# A minibinder against a MucBP domain-containing protein

The target is a MucBP domain-containing protein from Bacilli: PVTVKYQDSEGNQLAEPTVLSGKVGLPYASEAKEIPGWYVVETPDNASGIFSEEAQEVVYVYERSDAAPVTVKYQDSEG

The starting minibinder is: SESPQERNDRLMDEVVELVFAELIEIHLRDGSVTKEDVDRVARRHFREHGVPVKINAGYIDAFYAAFEIRLRAVQRAAQ

Co-folded model of the target and the binder:
Amino acid sequence: PVTVKYQDSEGNQLAEPTVLSGKVGLPYASEAKEIPGWYVVETPDNASGIFSEEAQEVVYVYERSDAAPVTVKYQDSEG
Amino acid sequence: SESPQERNDRLMDEVVELVFAELIEIHLRDGSVTKEDVDRVARRHFREHGVPVKINAGYIDAFYAAFEIRLRAVQRAAQ
Repeated sequence: PVTVKYQDSEGNQLAEPTVLSGKVGLPYASEAKEIPGWYVVETPDNASGIFSEEAQEVVYVYERSDAAPVTVKYQDSEG
Repeated sequence: SESPQERNDRLMDEVVELVFAELIEIHLRDGSVTKEDVDRVARRHFREHGVPVKINAGYIDAFYAAFEIRLRAVQRAAQ
């Protein structure tokens, strides 16, 4: 199987891993996840590849966005 | 009962094997297989069999690499 991980530069998990399964010798492809407030800075060389008998790991590395999403709240009614 | 994901994985494996078989036939006729051949044949089979996998350039590269490994194995078994 191929375990696809989504991490920051320090190795912290940002989203639940995705597990891809298929017969040995068949091709696989992974995709980065859209994670609010983060953007992909490193797409691994093995983002696509071939299933093998050995477990494989695909790691997408993210950094925080320079302009993180801002939640606008209308909490105060003026008068 | 079989989960939707398990069914999709099984169908994907079957369709990929059909793609390999056609690519082998192209190799036998033309002496080579190009990435354009892989792209064309894979997209047709995926469309014809209702495979919901998104095909991008990375997947075609992986498919081509997987085909070359399969071809070498087939050639070795035939000798």

All structures here, and all judgments of whether a swap strengthens, weakens or preserves binding, come from computation rather than measurement.

## Helices 1 and 3 against the target's strands

The first variant carries D9Y, in binder helix 1, and its predicted affinity is about the same as the starting design's. D9 only grazes target S21, while Y9 hydrogen-bonds to the backbone of target V19, and binder E17 gains a salt bridge with target K23. These new contacts bring no net benefit, so the starting design remains the baseline, the design each variant is built on and compared with.

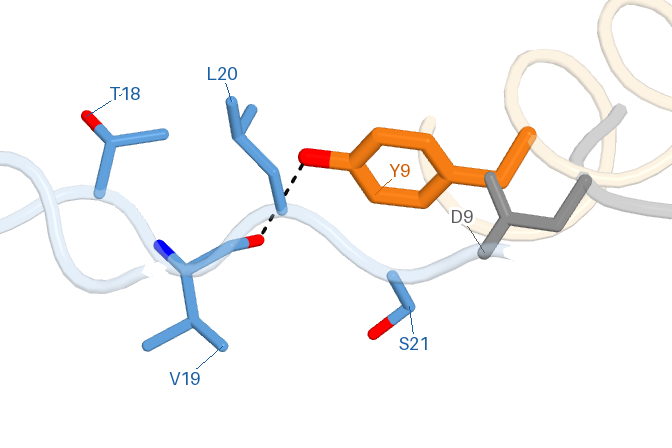
D9Y beside target T18 to S21, with the old side chain in gray, the new one in orange and target residues in blue. Here and below, any dashes link polar atoms that lie close in one sampled model; the text goes by what most predictions agree on, which may be fewer bonds.

A66Y, in helix 3, is predicted to bind much more weakly. The methyl group of A66 rests against target P27 and I50, whereas the tyrosine variant cannot be placed reliably on the target. The ring probably needs more room than this spot offers, and alanine stays.

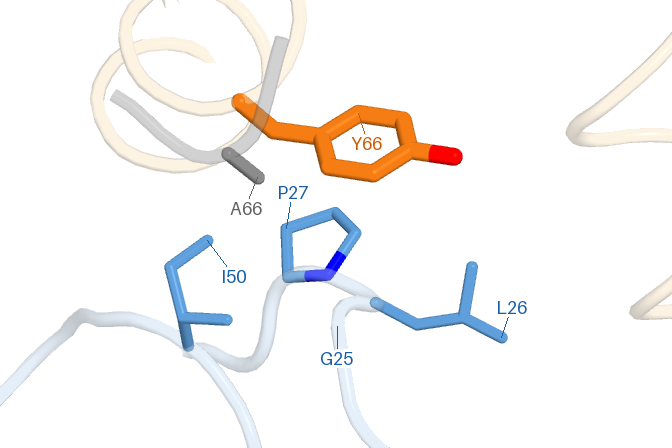
A66Y with target G25, L26, P27 and I50.

Y59F, also in helix 3, is expected to hurt. Y59 lies across target P27, Y28 and A29, and without its hydroxyl the model finds no convincing bound arrangement. The tyrosine shows no hydrogen bond to the target, so the contacts leave this loss unexplained. The baseline is unchanged.

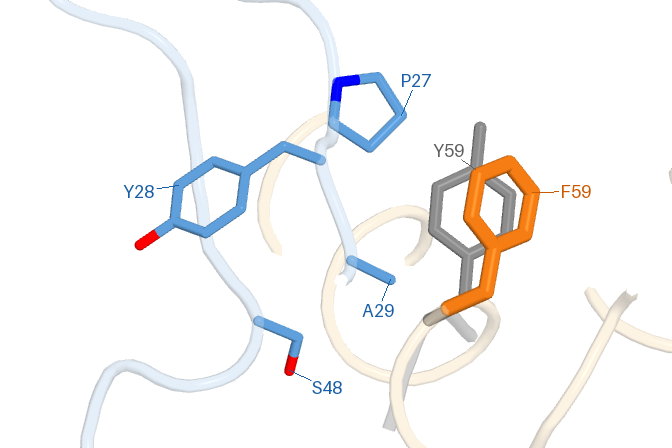
Y59F with target P27, Y28, A29 and S48.

With F63M, one turn along helix 3, predicted affinity is higher. Both side chains sit against target P27, and binder A62 now reaches that proline too. Flexible methionine may fit around the proline better than a rigid ring does, letting the helix settle. This variant becomes the baseline.

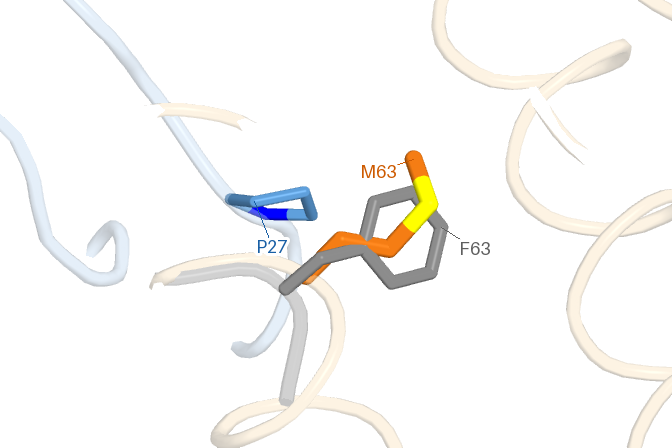
F63M beside target P27.

The next variant pairs D13S in helix 1 with M63F in helix 3, and the predicted effect is negative. D13 touches target G22, K23 and L26 and hydrogen-bonds to the K23 backbone; the shorter serine keeps only the packing against K23. Binder position 63 still meets target P27, but binder F20 loses target L26.

New hydrogen bonds from binder Q5 and D9 to target S21, and a salt bridge from binder K54 to target E31, do not make up the difference. Since M63F undoes a favorable swap, the loss cannot be pinned on D13S. Neither is kept.

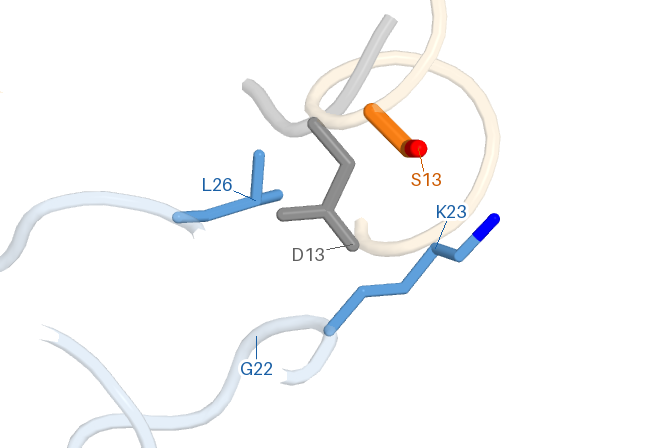
D13S with target G22, K23 and L26.

Y59F, now made on the baseline containing M63, is predicted to bind more tightly. Phenylalanine covers target P27, Y28 and A29 as tyrosine did. Elsewhere, binder D9 gains a hydrogen bond to the backbone of target S21, and the backbone of binder K54 gains one to target E31, while binder V16 and A62 lose touch with target L26 and P27 respectively.

The same swap thus has opposite predicted effects beside F63 and M63. Binder positions 59 and 63 share target P27, so each plausibly affects how the other fits. F59 is carried forward.

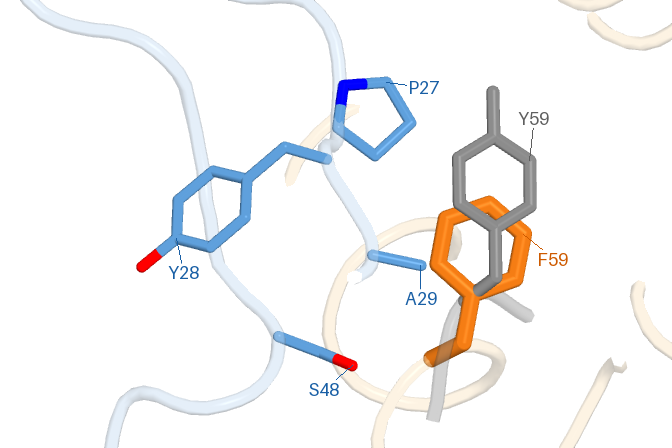
Y59F alongside target P27, Y28, A29 and S48.

F59V makes the design far less likely to bind, by the model. F59 spans target P27 to A29, but with valine no dependable complex emerges. A short, branched side chain probably cannot cover the same stretch, so the baseline keeps its ring.

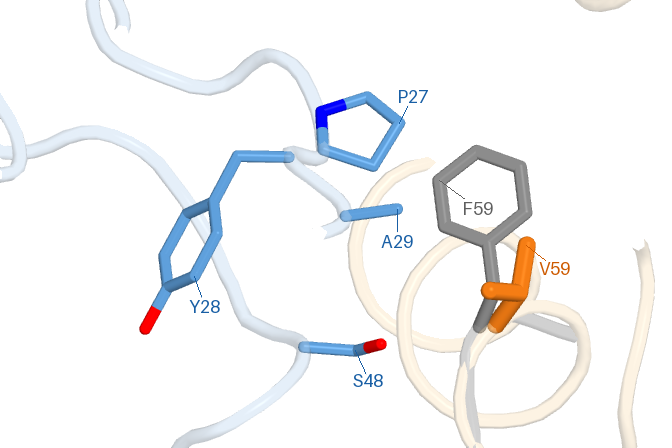
F59V laid onto the earlier design's pose, with target P27, Y28, A29 and S48.

## Binder position 9 and the loop before helix 3

D9N gives much lower predicted affinity. D9 rests on target S21 and hydrogen-bonds to its backbone, whereas N9 bonds to the backbone of target V19 and leans on L20. Asparagine is similar in size, but it is neutral and replaces an acceptor oxygen with a donor group, which may explain the change of partner. D9 stays.

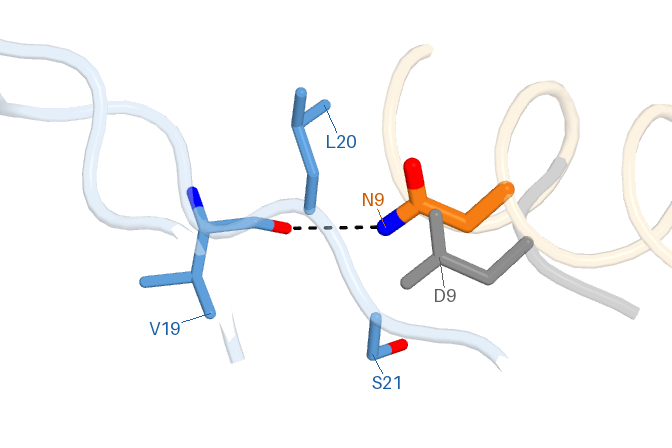
D9N with target V19, L20 and S21.

In the binder's loop, K54F is expected to hurt badly. The hydrogen bond from the K54 backbone to target E31 gives way to simple packing against that glutamate. Phenylalanine has the same backbone groups, so the loop may have shifted, and a nonpolar ring likely suits an acidic neighbor less well than lysine does. The swap is dropped.

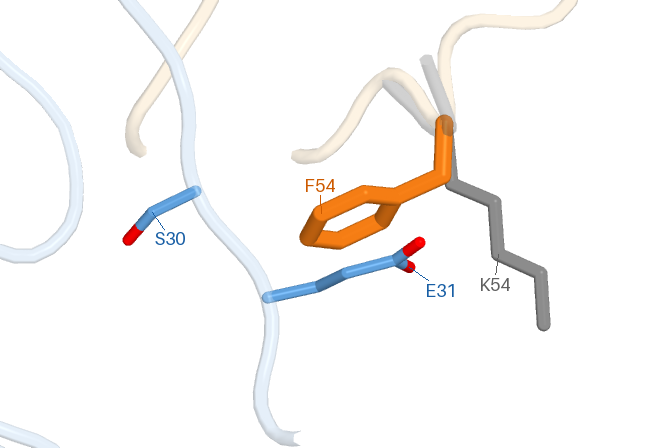
K54F with target S30 and E31.

Back in helix 1, D9I has a strongly negative predicted effect. Isoleucine's side chain cannot reproduce the hydrogen bond from D9 to the backbone of target S21, and the binder's placement becomes uncertain. Losing that polar anchor is a likely cause, and the baseline stands.

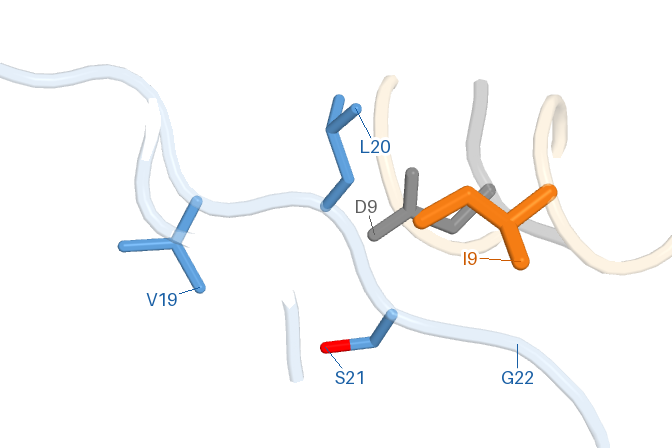
D9I with target V19 to G22.

N56D, in the binder's loop, is predicted to bind more tightly. Asparagine and aspartate both merely brush target S48, so direct contacts do not explain the gain. The added charge might influence the loop or the start of helix 3, though that is conjecture. D56 joins the baseline.

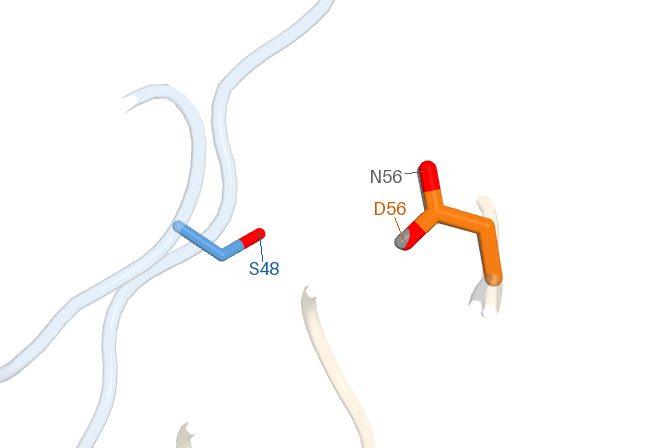
N56D beside target S48.

## The helix faces around target L26, P27 and G49

D13I and E17F, made together in helix 1, lower predicted affinity sharply. In the baseline, D13 lies against target G22 and L26 and hydrogen-bonds to the backbone of target K23, while E17 skims L26. The variant docks differently, with I13 against target N46 and F17 finding no consistent partner. Trading acids for hydrophobic residues may remove what holds the helix in register, but the two effects cannot be separated. Both swaps are discarded.

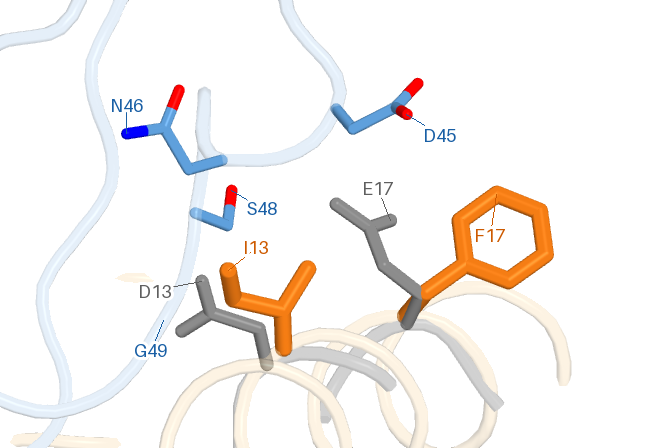
D13I and E17F, with the old binder laid onto the new pose near target D45, N46, S48 and G49.

With A62R in helix 3, the design is predicted to bind far more weakly. A62 fits against target S48 and G49, and the arginine variant has no well-defined docking. Glycine lets a helix approach closely, probably leaving too little room for a long, charged side chain. Alanine is retained.

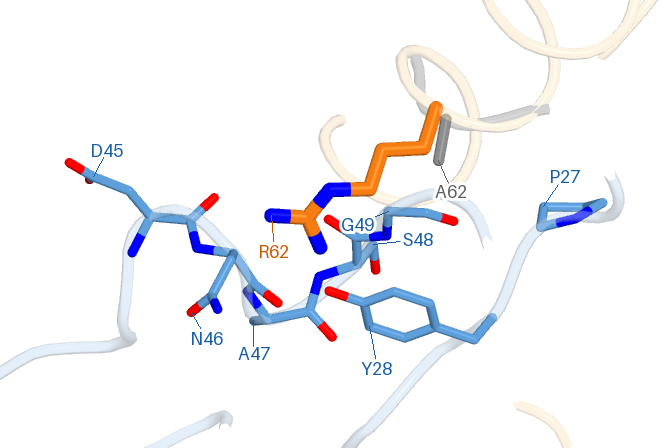
A62R laid onto the earlier design's pose, with target P27, Y28 and D45 to G49.

F20Y in helix 1 and F59H in helix 3 together make binding much less likely, by the model. Beforehand, F20 rests on target L26 and F59 on target P27, Y28, A29 and S48; afterward, no trustworthy complex is found. Both swaps put polar groups into packing positions, where burying them may be costly, although either could dominate. Neither is carried forward.

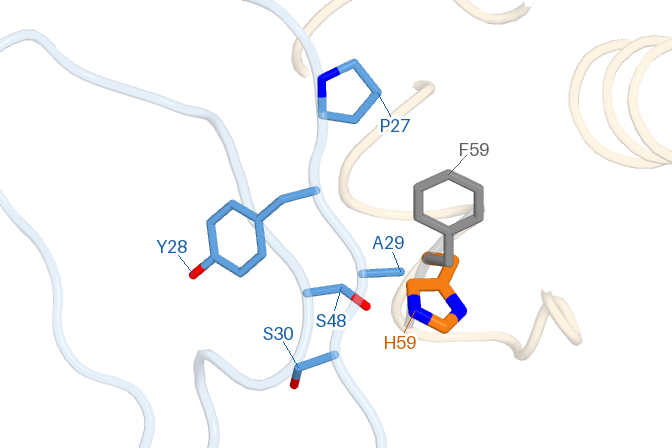
F59H laid onto the earlier design's pose, with target P27 to S30 and S48.

## Along helix 1

The variant combining L11E and V16S has higher predicted affinity. Binder position 11 makes no lasting contact with the target as either residue, and position 16 touches target P27 as both valine and serine. The contacts therefore offer no explanation. Glutamate may suit an exposed site, or serine may ease a close fit, but neither can be credited alone. The pair enters the baseline.

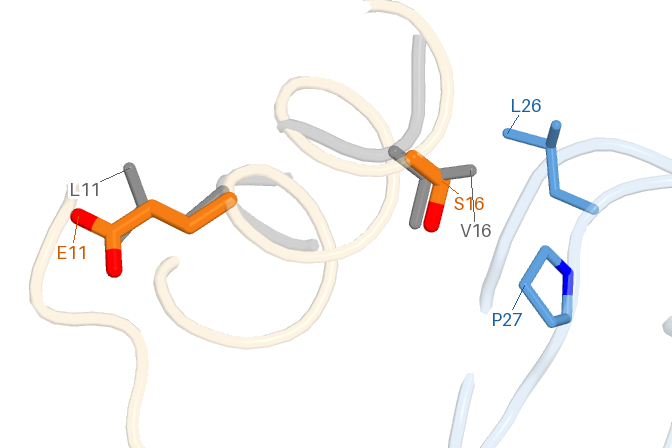
V16S and L11E, with target L26 and P27.

D9T is expected to hurt greatly. D9 now lies against target L20 and S21, still bonded to the S21 backbone, while the threonine variant cannot be positioned with confidence. Threonine can form hydrogen bonds, so polarity alone seems insufficient, and D9 is kept. The earlier tolerance of tyrosine may reflect a baseline in which D9 had not yet formed this bond.

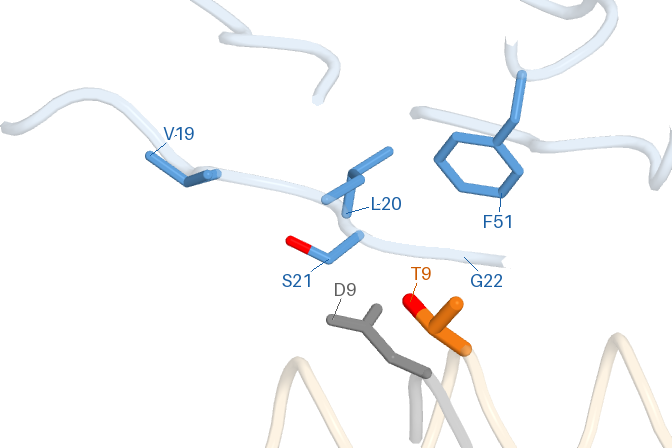
D9T with target V19 to G22 and F51.

For Q5W, near the start of helix 1, the predicted effect is large and negative. Q5 makes only glancing contact with target T18, V19 and L20, yet tryptophan leaves the binding mode unresolved. Even a lightly engaged position may lack space for so bulky a ring. Glutamine stays.

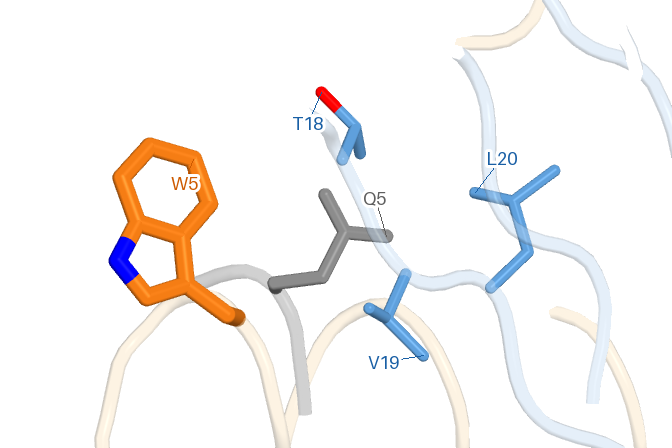
Q5W with target T18, V19 and L20.

F20I is predicted to bind more tightly. F20 presses on target L26, whereas the smaller isoleucine hardly reaches it. On helix 3, contact with target I50 passes from binder A66 to A65. This suggests that less bulk at position 20 lets the whole binder sit more favorably, and the variant becomes the baseline.

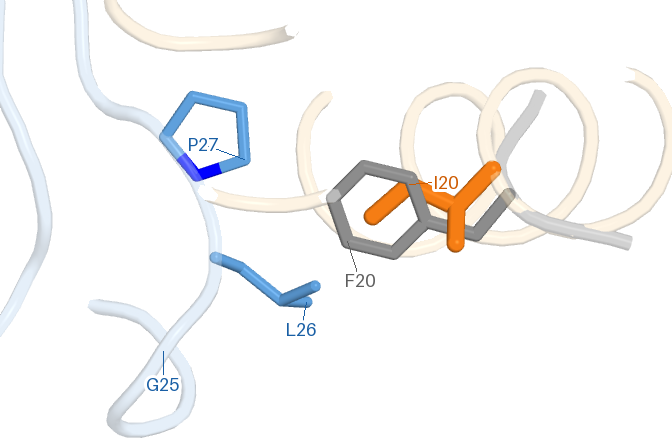
F20I with target G25, L26 and P27.

## The whole interface

The best design in the series carries L11E, V16S, F20I, N56D, Y59F and F63M, and is predicted to bind far more tightly than the start: SESPQERNDREMDEVSELVIAELIEIHLRDGSVTKEDVDRVARRHFREHGVPVKIDAGFIDAMYAAFEIRLRAVQRAAQ

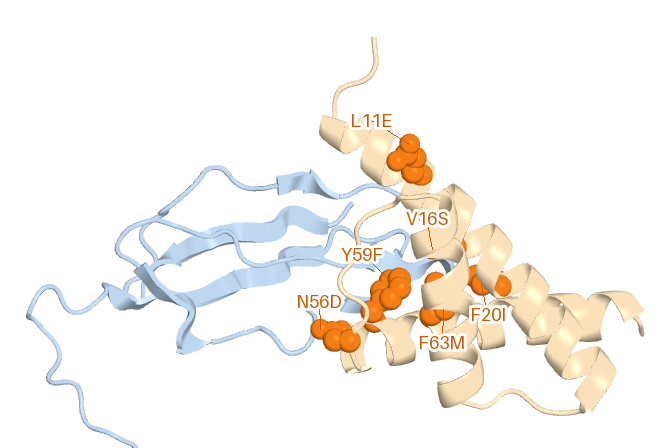
The final complex, with the target in pale blue, the binder in pale orange and side chains that differ from the start as orange spheres.

On helix 1, the predictions favor aspartates at positions 9 and 13, hydrogen-bonded to the target backbone at S21 and K23. Further along, binder S16 meets target P27 and binder E17 meets target L26, with isoleucine preferred to phenylalanine at position 20. S16 is supported only in combination with E11. In the binder's loop, K54 and D56 are favored.

On helix 3, they favor nonpolar packing around target P27, from phenylalanine at binder position 59 paired with methionine at 63. Small side chains suit the surface from target S48 to I50, where binder A62 and A65 make the contacts.

The predictions argue against bulky residues at binder positions 5, 62 and 66, phenylalanine at 54, valine at 59, and replacing D9 once it bonds to target S21. They also disfavor making 13 and 17 hydrophobic together, or placing polar rings at both 20 and 59.